# Shaping a minibinder against nucleoside 2-deoxyribosyltransferase

The starting design is an 83-residue helical minibinder that lays its second and third helices against a bacterial nucleoside 2-deoxyribosyltransferase.

Target: MESKLTIYLAGPLFTEAERIWNKRLGDELVTLIPNAEVFLPQVQAMKHMKAASVDFQSLVDDCIRSLERAHVIVVVRDGSDADSGTCWECGYGYAKRKRIIGVRTDFRGSEDEGLNAMLRRTCSKVIYHPSTREDPASLAREIAAHISDSEPG

Starting design: GEEEEEEEEEEKMRLYEEMKAAIEKLIADPNMSYDEKVDEMARVFMELMEELEEKGSRRAKKFLGILFSYFMFELVEAEDARN

The predicted pose of the binder on its target:
Amino acid sequence: MESKLTIYLAGPLFTEAERIWNKRLGDELVTLIPNAEVFLPQVQAMKHMKAASVDFQSLVDDCIRSLERAHVIVVVRDGSDADSGTCWECGYGYAKRKRIIGVRTDFRGSEDEGLNAMLRRTCSKVIYHPSTREDPASLAREIAAHISDSEPG
Amino acid sequence: GEEEEEEEEEEKMRLYEEMKAAIEKLIADPNMSYDEKVDEMARVFMELMEELEEKGSRRAKKFLGILFSYFMFELVEAEDARN
């Protein structure tokens, strides 16, 4: 088959609004990029929560395998400080030499100096898209454009 | 108060020392590949994070995540220096 472009979409996933938005962005990426596959950690989390027992290690192992497979990591970095999941995903992806595209839709500035330095060091590109009034299709087009510019396919 | 602040600093120091000991051991290990070292650091991180999930320490979880990223920077720099 045609080679697949695997995208790991990292970001806050604790609220319903965050999960809905992440899913919409993922769906738009799949629509815009031929043969793209998007991994959403929240999908795996919900899958494990529906099982008879929650197994944190299995969830983490699924995320690690997905990060290892990923060609691109998209990191949604909204809010005033980082969450632990986004930080480790960035660090792990950086150490695995993955291409990391940061995304910030929060129009507020970030005053977290440690997070700002981490993003600058781990991300090959940070897309600032400060309006939440736009549907995720506009943001997905920007992400897709940056993916196309840097690599074939 | 002062007791909560001191307990938080002790927890952070413990996390720092455990991650530091792990990365020093991994960097020094000539029989592990770079990818294996990265994966092992991730496993150490996850064991500590699972411990924090059981205890419910939210502030320590944020600290551990940032700490992990910075130790990943060290691991990358050590590998790049070899090549």

Nonpolar binder side chains cover the target helix bearing Trp88, Gly91, Tyr92 and Ala95, while salt bridges reach the target's Asp81, Lys96, Arg97 and Arg121. All structures and binding changes here are computed, and none is confirmed by measurement.

Each candidate is made from the best design so far, the template, and compared with it. Substituted residues belong to the binder, and the partners they touch belong to the target.

## Lys62 to Tyr

Q: Lys62 forms a salt bridge with Asp81. Is tyrosine here harmful or helpful?

A: Neither, the prediction suggests, so the template stays. Tyr62 rests against Asp83 and Ser84, perhaps making up for the lost bridge.

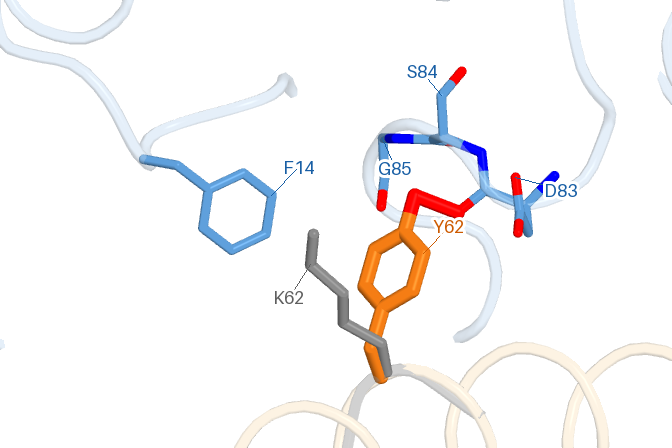
Lys62 to Tyr near Asp83 and Ser84, with the old binder overlaid on the new pose, the old side chain gray, the new one orange and target residues blue. Each close-up shows one of several predicted models, with close polar atoms joined by dashes; a bond that most other predictions lack is treated as absent in the text.

## Ala42 to Ser, Met46 to Phe, Phe73 to Ile

Q: Ala42 touches Tyr92, Met46 meets Val60 and Trp88, and Phe73 lies against Tyr94, Met118, Arg121 and Thr122. Does this trio help, hurt or stay neutral?

A: It is predicted to help, and becomes the template. Ser42 adds a hydrogen bond to Trp88, Phe46 extends to Phe56, and Ile73 keeps its partners except Met118. A closer fit around Trp88 may explain the gain, though the substitutions cannot be credited separately.

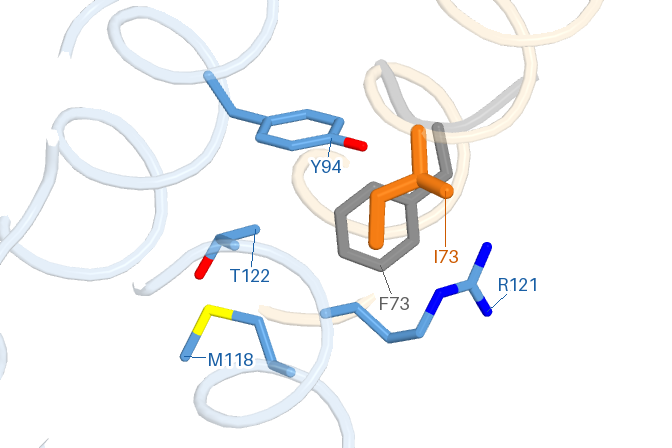
Phe73 to Ile among Tyr94, Met118, Arg121 and Thr122.

## Ser42 to Thr, Ser69 to Thr, Asp80 to Gln

Q: Ser42 hydrogen-bonds to Trp88, Ser69 to the Cys87 backbone, and Asp80 pairs with Arg97. What is the expected outcome of these substitutions?

A: Probably diminished binding, so the template stands. Thr69 keeps its hydrogen bond and adds contact with Gly91, but Thr42 loses the bond to Trp88 and uncharged Gln80 finds no lasting partner. Those polar losses may outweigh the extra packing.

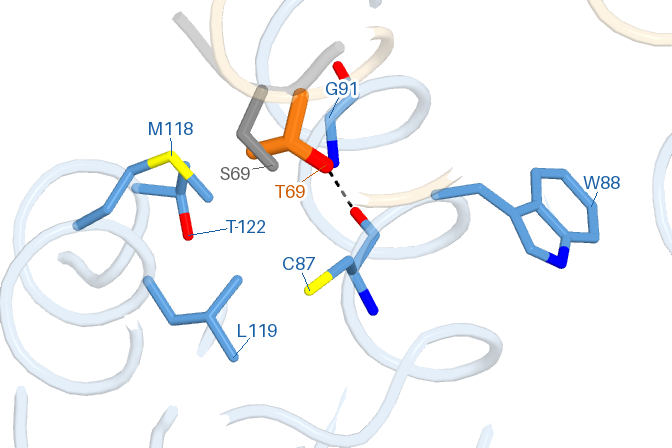
Ser69 to Thr beside Cys87, Gly91 and Met118.

## Lys62 to Ser

Q: In the template, Lys62 leans against Asp81. Briefly, what does serine do to binding?

A: It improves predicted binding and is carried forward. Ser62 hydrogen-bonds to the Ala82 backbone, while the binder's Met49 and Ile66 reach Ser84 and Leu115, respectively. A short polar side chain seems to let this target loop settle closer than lysine or tyrosine does.

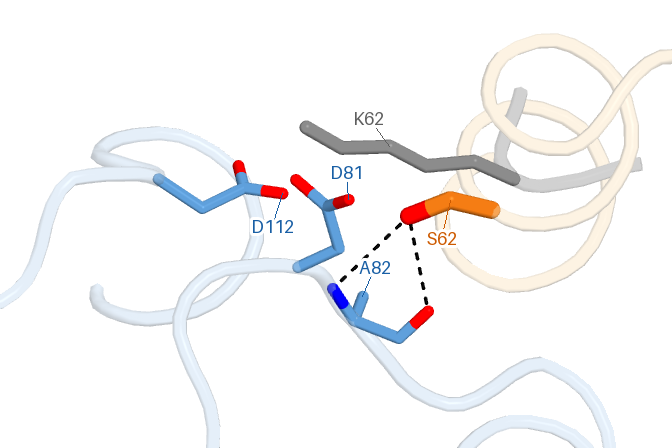
Lys62 to Ser near Asp81 and Ala82.

## Phe46 to Tyr, Met72 to Ser, Glu79 to Met

Q: Phe46 contacts Phe56, Val60 and Trp88, Met72 covers Gly91 and Ala95, and Glu79 grazes Arg97. Is this candidate a stronger binder than the template?

A: No, it is predicted to be weaker and is dropped. Ser72 hydrogen-bonds to the Gly91 backbone but leaves Ala95, Tyr46 loses Phe56, and Met79 has no stable contact. Reduced nonpolar coverage is a plausible cause.

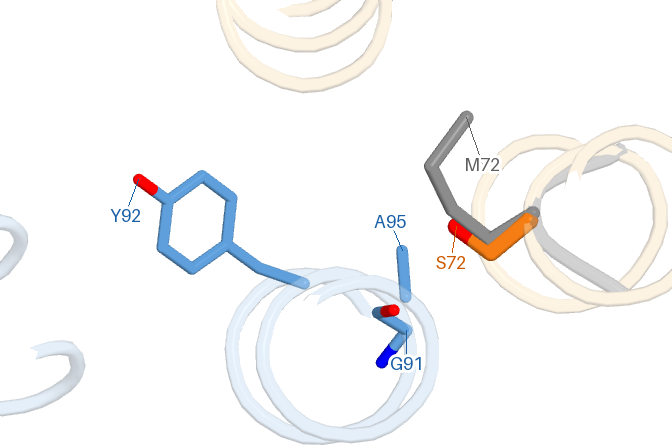
Met72 to Ser beside Gly91 and Ala95.

## Ser42 to Trp

Q: Ser42 makes a hydrogen bond with Trp88. Is tryptophan here harmful or helpful?

A: Harmful, by the prediction, so serine stays. Trp42 reaches Val60, Ile64, Trp88 and Tyr92, but the hydrogen bond disappears, and the binder's Phe46 loses Trp88. The large ring probably crowds its neighbors, so touching more residues need not mean fitting better.

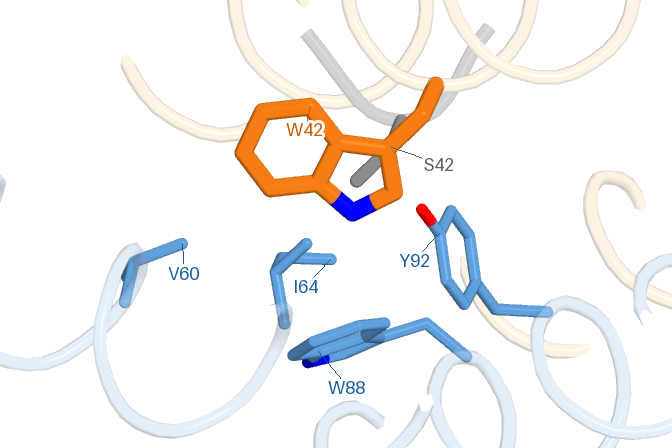
Ser42 to Trp among Val60, Ile64, Trp88 and Tyr92.

## Arg58 to Gly, Ile66 to Lys, Ser69 to Val, Glu79 to Asp

Q: Arg58 pairs with Asp81, Ile66 touches Ala82 and Leu115, Ser69 bonds to the Cys87 backbone, and Glu79 skims Arg97. How would you rate this set: helps, hurts or neutral?

A: It helps in the model, giving a new template. Gly58 gives up its bridge, but Lys66 forms one with Asp112 while lying along Ala82, Leu115 and Met118. Lysine can suit such a spot because it has a greasy stem and a charged tip. Val69 nestles against Cys87 and Met118, and Asp79 pairs with Arg97. Any of these may contribute.

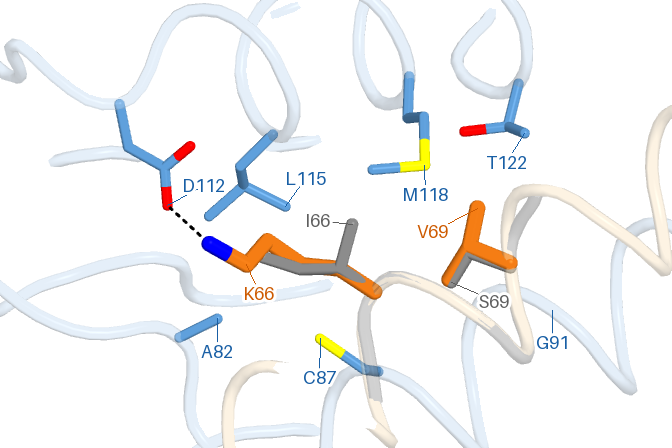
Ile66 to Lys and Ser69 to Val near Cys87, Asp112, Leu115 and Met118.

## Asp35 to Glu, Val38 to Gln, Phe46 to Leu, Tyr70 to Arg

Q: Asp35 pairs with Lys96, Val38 sits against Tyr92, Ala95 and Lys96, Phe46 spans Phe56, Val60 and Trp88, and Tyr70 brushes Met118. What binding outcome do you expect?

A: Reduced binding is predicted, and the template holds. Gln38 hydrogen-bonds to Lys96 but leaves Tyr92, Leu46 misses Trp88, and Arg70 remains marginal. Lys96 also loses its bridges to binder positions 35 and 39. Both packing and charge pairing seem to suffer.

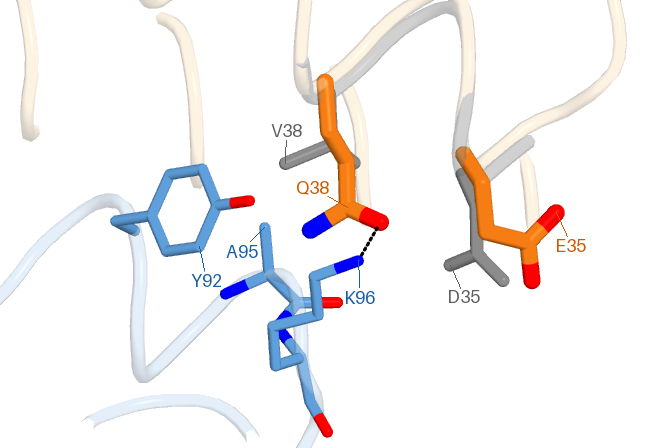
Val38 to Gln and Asp35 to Glu near Tyr92, Ala95 and Lys96.

## Tyr34 to Leu, Glu53 to Gly, Lys61 to Gln

Q: Tyr34 rests on Ala95 and hydrogen-bonds to its backbone, Glu53 has no regular partner, and Lys61 just reaches Ser84. In brief, what happens to binding?

A: Little effect is predicted, and the template is unchanged. Leu34 only skims Ala95 and Arg97, while the other positions remain peripheral. The tyrosine's hydrogen bond appears dispensable in this combination.

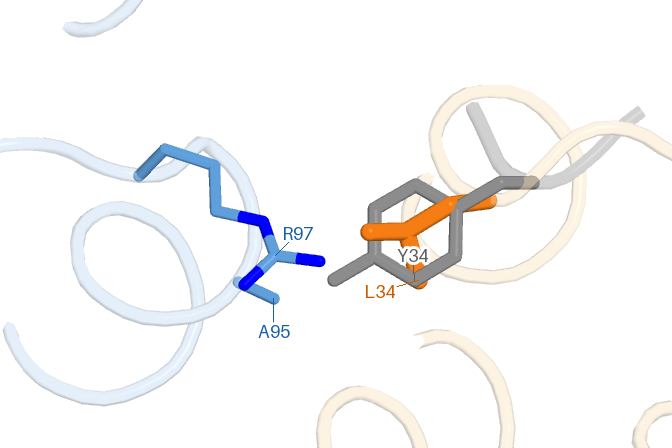
Tyr34 to Leu near Ala95 and Arg97.

## Ile73 to Met

Q: Ile73 now contacts Tyr94, Met118, Arg121 and Thr122. Does methionine make a stronger binder?

A: No, a weaker one in the prediction, so isoleucine stays. Met73 touches the same residues, and the contacts do not explain the decline. Possibly the compact, branched isoleucine fits with less cost in flexibility.

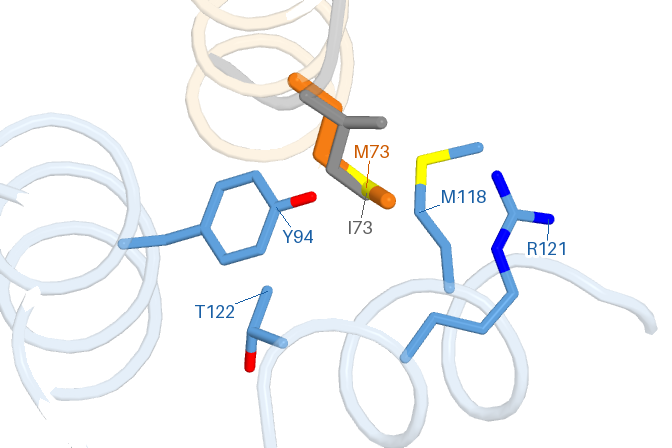
Ile73 to Met among Tyr94, Met118, Arg121 and Thr122.

## Phe68 to Arg

Q: Phe68 lies across Trp88, Gly91 and Tyr92. Is arginine harmful or helpful?

A: Severely harmful, according to the prediction, and it is discarded. The model cannot place this binder reliably, so its contacts are unknown. Glycine leaves a hollow between the target's aromatic rings, and burying a charge there is probably costly.

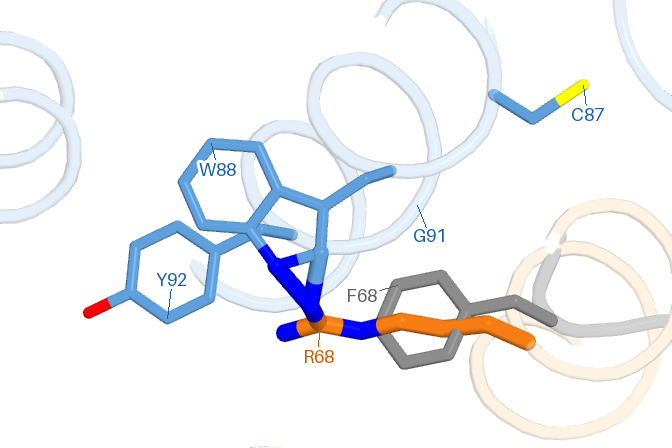
Phe68 to Arg near Trp88, Gly91 and Tyr92.

## Asp35 to Tyr, Phe46 to Leu, Phe68 to Tyr, Ile73 to Thr

Q: Asp35 bridges to Lys96, Phe46 and Phe68 both meet Trp88, and Ile73 fills the patch by Tyr94 and Met118. Does this set help, hurt or stay neutral?

A: It hurts predicted binding badly, and the template remains. Tyr35 touches Lys96 without a salt bridge, and Leu46 retains only Val60. Thr73 hydrogen-bonds to Arg121 but loses Met118 and Thr122. Tyr68 keeps its partners, though its hydroxyl may be awkward to bury. Several losses probably add up.

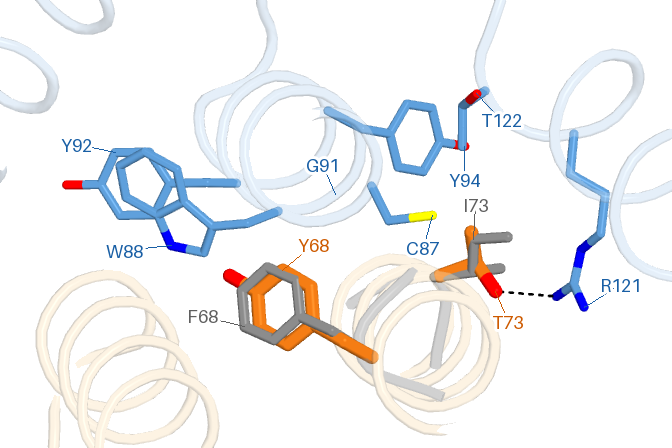
Phe68 to Tyr and Ile73 to Thr near Trp88, Tyr92, Tyr94 and Arg121.

## Ser42 to Thr

Q: Ser42 hydrogen-bonds to Trp88 and touches Tyr92. What is the expected outcome of threonine on its own?

A: Probably unchanged binding, so serine is retained. This time Thr42 keeps the bond to Trp88, suggesting room for an extra methyl group. The earlier decline involving threonine here may therefore owe more to its companion substitutions.

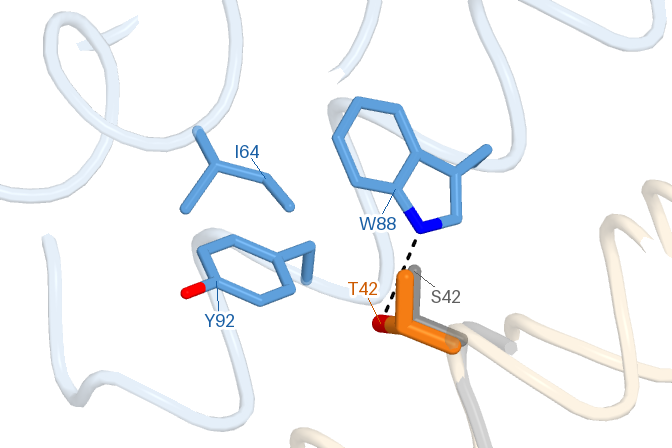
Ser42 to Thr beside Trp88 and Tyr92.

## Glu17 to Lys, Tyr34 to Leu, Lys66 to Glu, Asp79 to Trp

Q: Glu17 makes no lasting target contact, Tyr34 bonds to Ala95, Lys66 pairs with Asp112, and Asp79 with Arg97. Briefly, what does this set do to binding?

A: It impairs predicted binding and is set aside. Lys17 stays out of contact, Leu34 and Trp79 hardly reach the target, and Glu66 only grazes Cys87. The lost salt bridges and lysine packing are likely causes, and an acid should be unwelcome near Asp112.

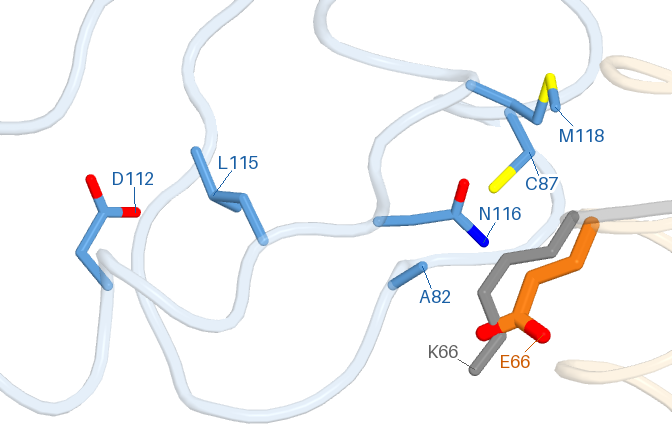
Lys66 to Glu near Cys87, Asp112 and Leu115.

## Phe68 to Val, Val76 to Ile, Glu77 to Lys

Q: Phe68 covers Trp88, Gly91 and Tyr92, Val76 meets Tyr94 and Ala95, and Glu77 pairs with Arg121. Is this candidate stronger than the template?

A: No, it is computed to be weaker and goes no further. Ile76 keeps both partners, but Val68 reaches only Trp88, and Lys77 puts a positive charge beside Arg121. An underfilled hollow and charge repulsion could both contribute.

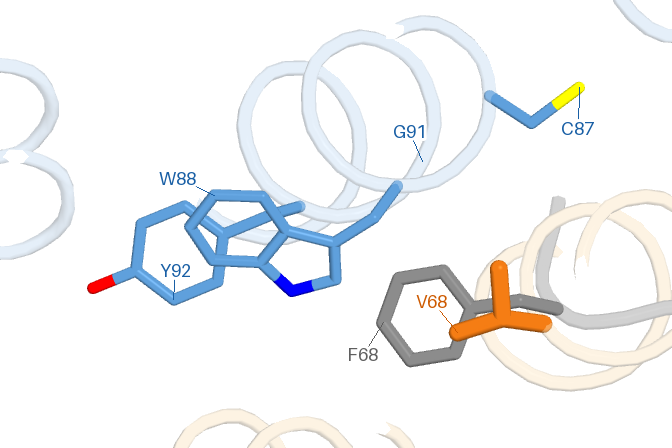
Phe68 to Val near Trp88, Gly91 and Tyr92.

## Ser42 to Leu, Phe46 to Val, Phe68 to Ile, Met72 to Ser

Q: Ser42, Phe46 and Phe68 all touch Trp88, and Met72 covers Gly91 and Ala95. Is replacing them together harmful or helpful?

A: Apparently neither, as modelled, so the template stays. Ile68 keeps only Trp88 and Ser72 only Gly91. However, Leu42 reaches Val60, Ile64, Trp88 and Tyr92, while Val46 meets Phe56, Gln57 and Val60. Smaller neighbors may make room for the leucine, whose packing could offset the losses.

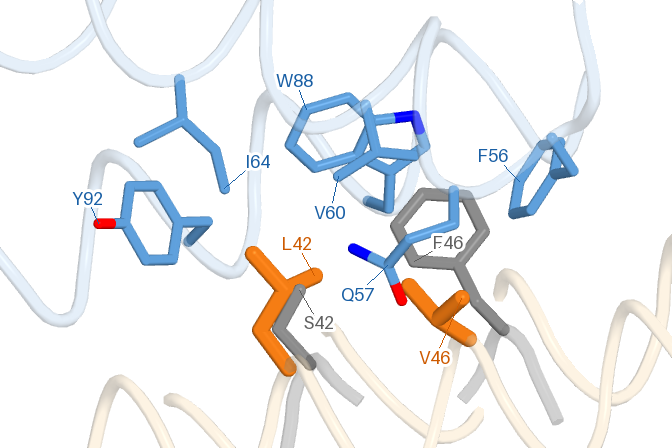
Ser42 to Leu and Phe46 to Val near Phe56, Val60, Ile64 and Trp88.

## Asp80 to Tyr

Q: Asp80 forms a salt bridge with Arg97. Rate tyrosine here: helps, hurts or neutral?

A: It is predicted to hurt, so aspartate stays. Tyr80 finds no stable partner, as with glutamine earlier. The negative charge seems to be what this position contributes.

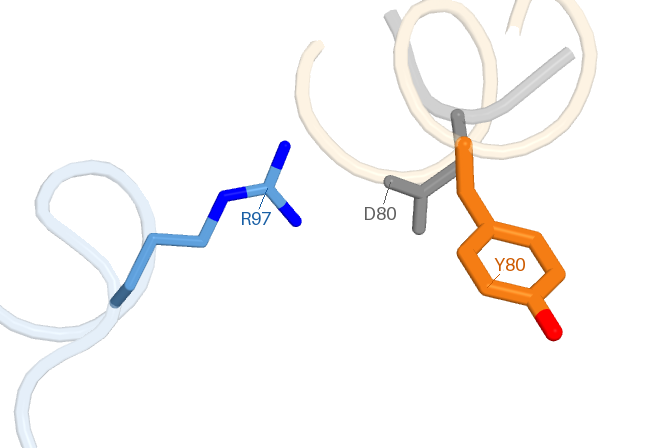
Asp80 to Tyr near Arg97.

## What the target asks of a binder

The best design is the template carrying Ser42, Phe46, Gly58, Ser62, Lys66, Val69, Ile73 and Asp79. It is predicted to bind far better than the start, with a confidently modelled interface.

Final design: GEEEEEEEEEEKMRLYEEMKAAIEKLIADPNMSYDEKVDEMSRVFFELMEELEEKGSGRAKSFLGKLFVYFMIELVEADDARN

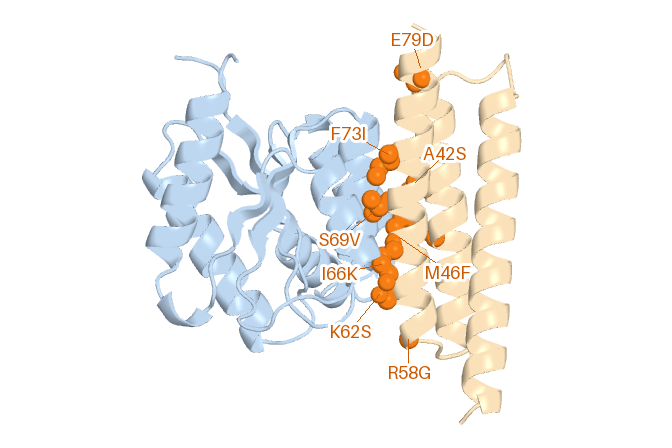
The final complex, with the target pale blue, the binder pale orange and side chains that differ from the start as orange spheres.

The predictions favor a nonpolar center, with the binder's Phe46 and Phe68 against the target's Trp88, its Val38, Met72 and Val76 around Ala95, and its Val69 and Ile73 by Met118. Binder position 42 suits a small hydroxyl side chain that bonds to Trp88, although leucine is tolerated alongside smaller neighbors. Position 62 suits serine, which reaches the target's Ala82 backbone.

Around that center, they favor complementary charges: binder acids at 35 and 39 for Lys96, at 77 for Arg121, and at 79 and 80 for Arg97, plus lysine at 66 for Asp112. Among single substitutions, they disfavor arginine at 68 above all, along with tryptophan at 42, methionine at 73 and tyrosine at 80. Combinations that reverse the charge at 66 or 77, or thin the central packing without compensation, also look worth avoiding.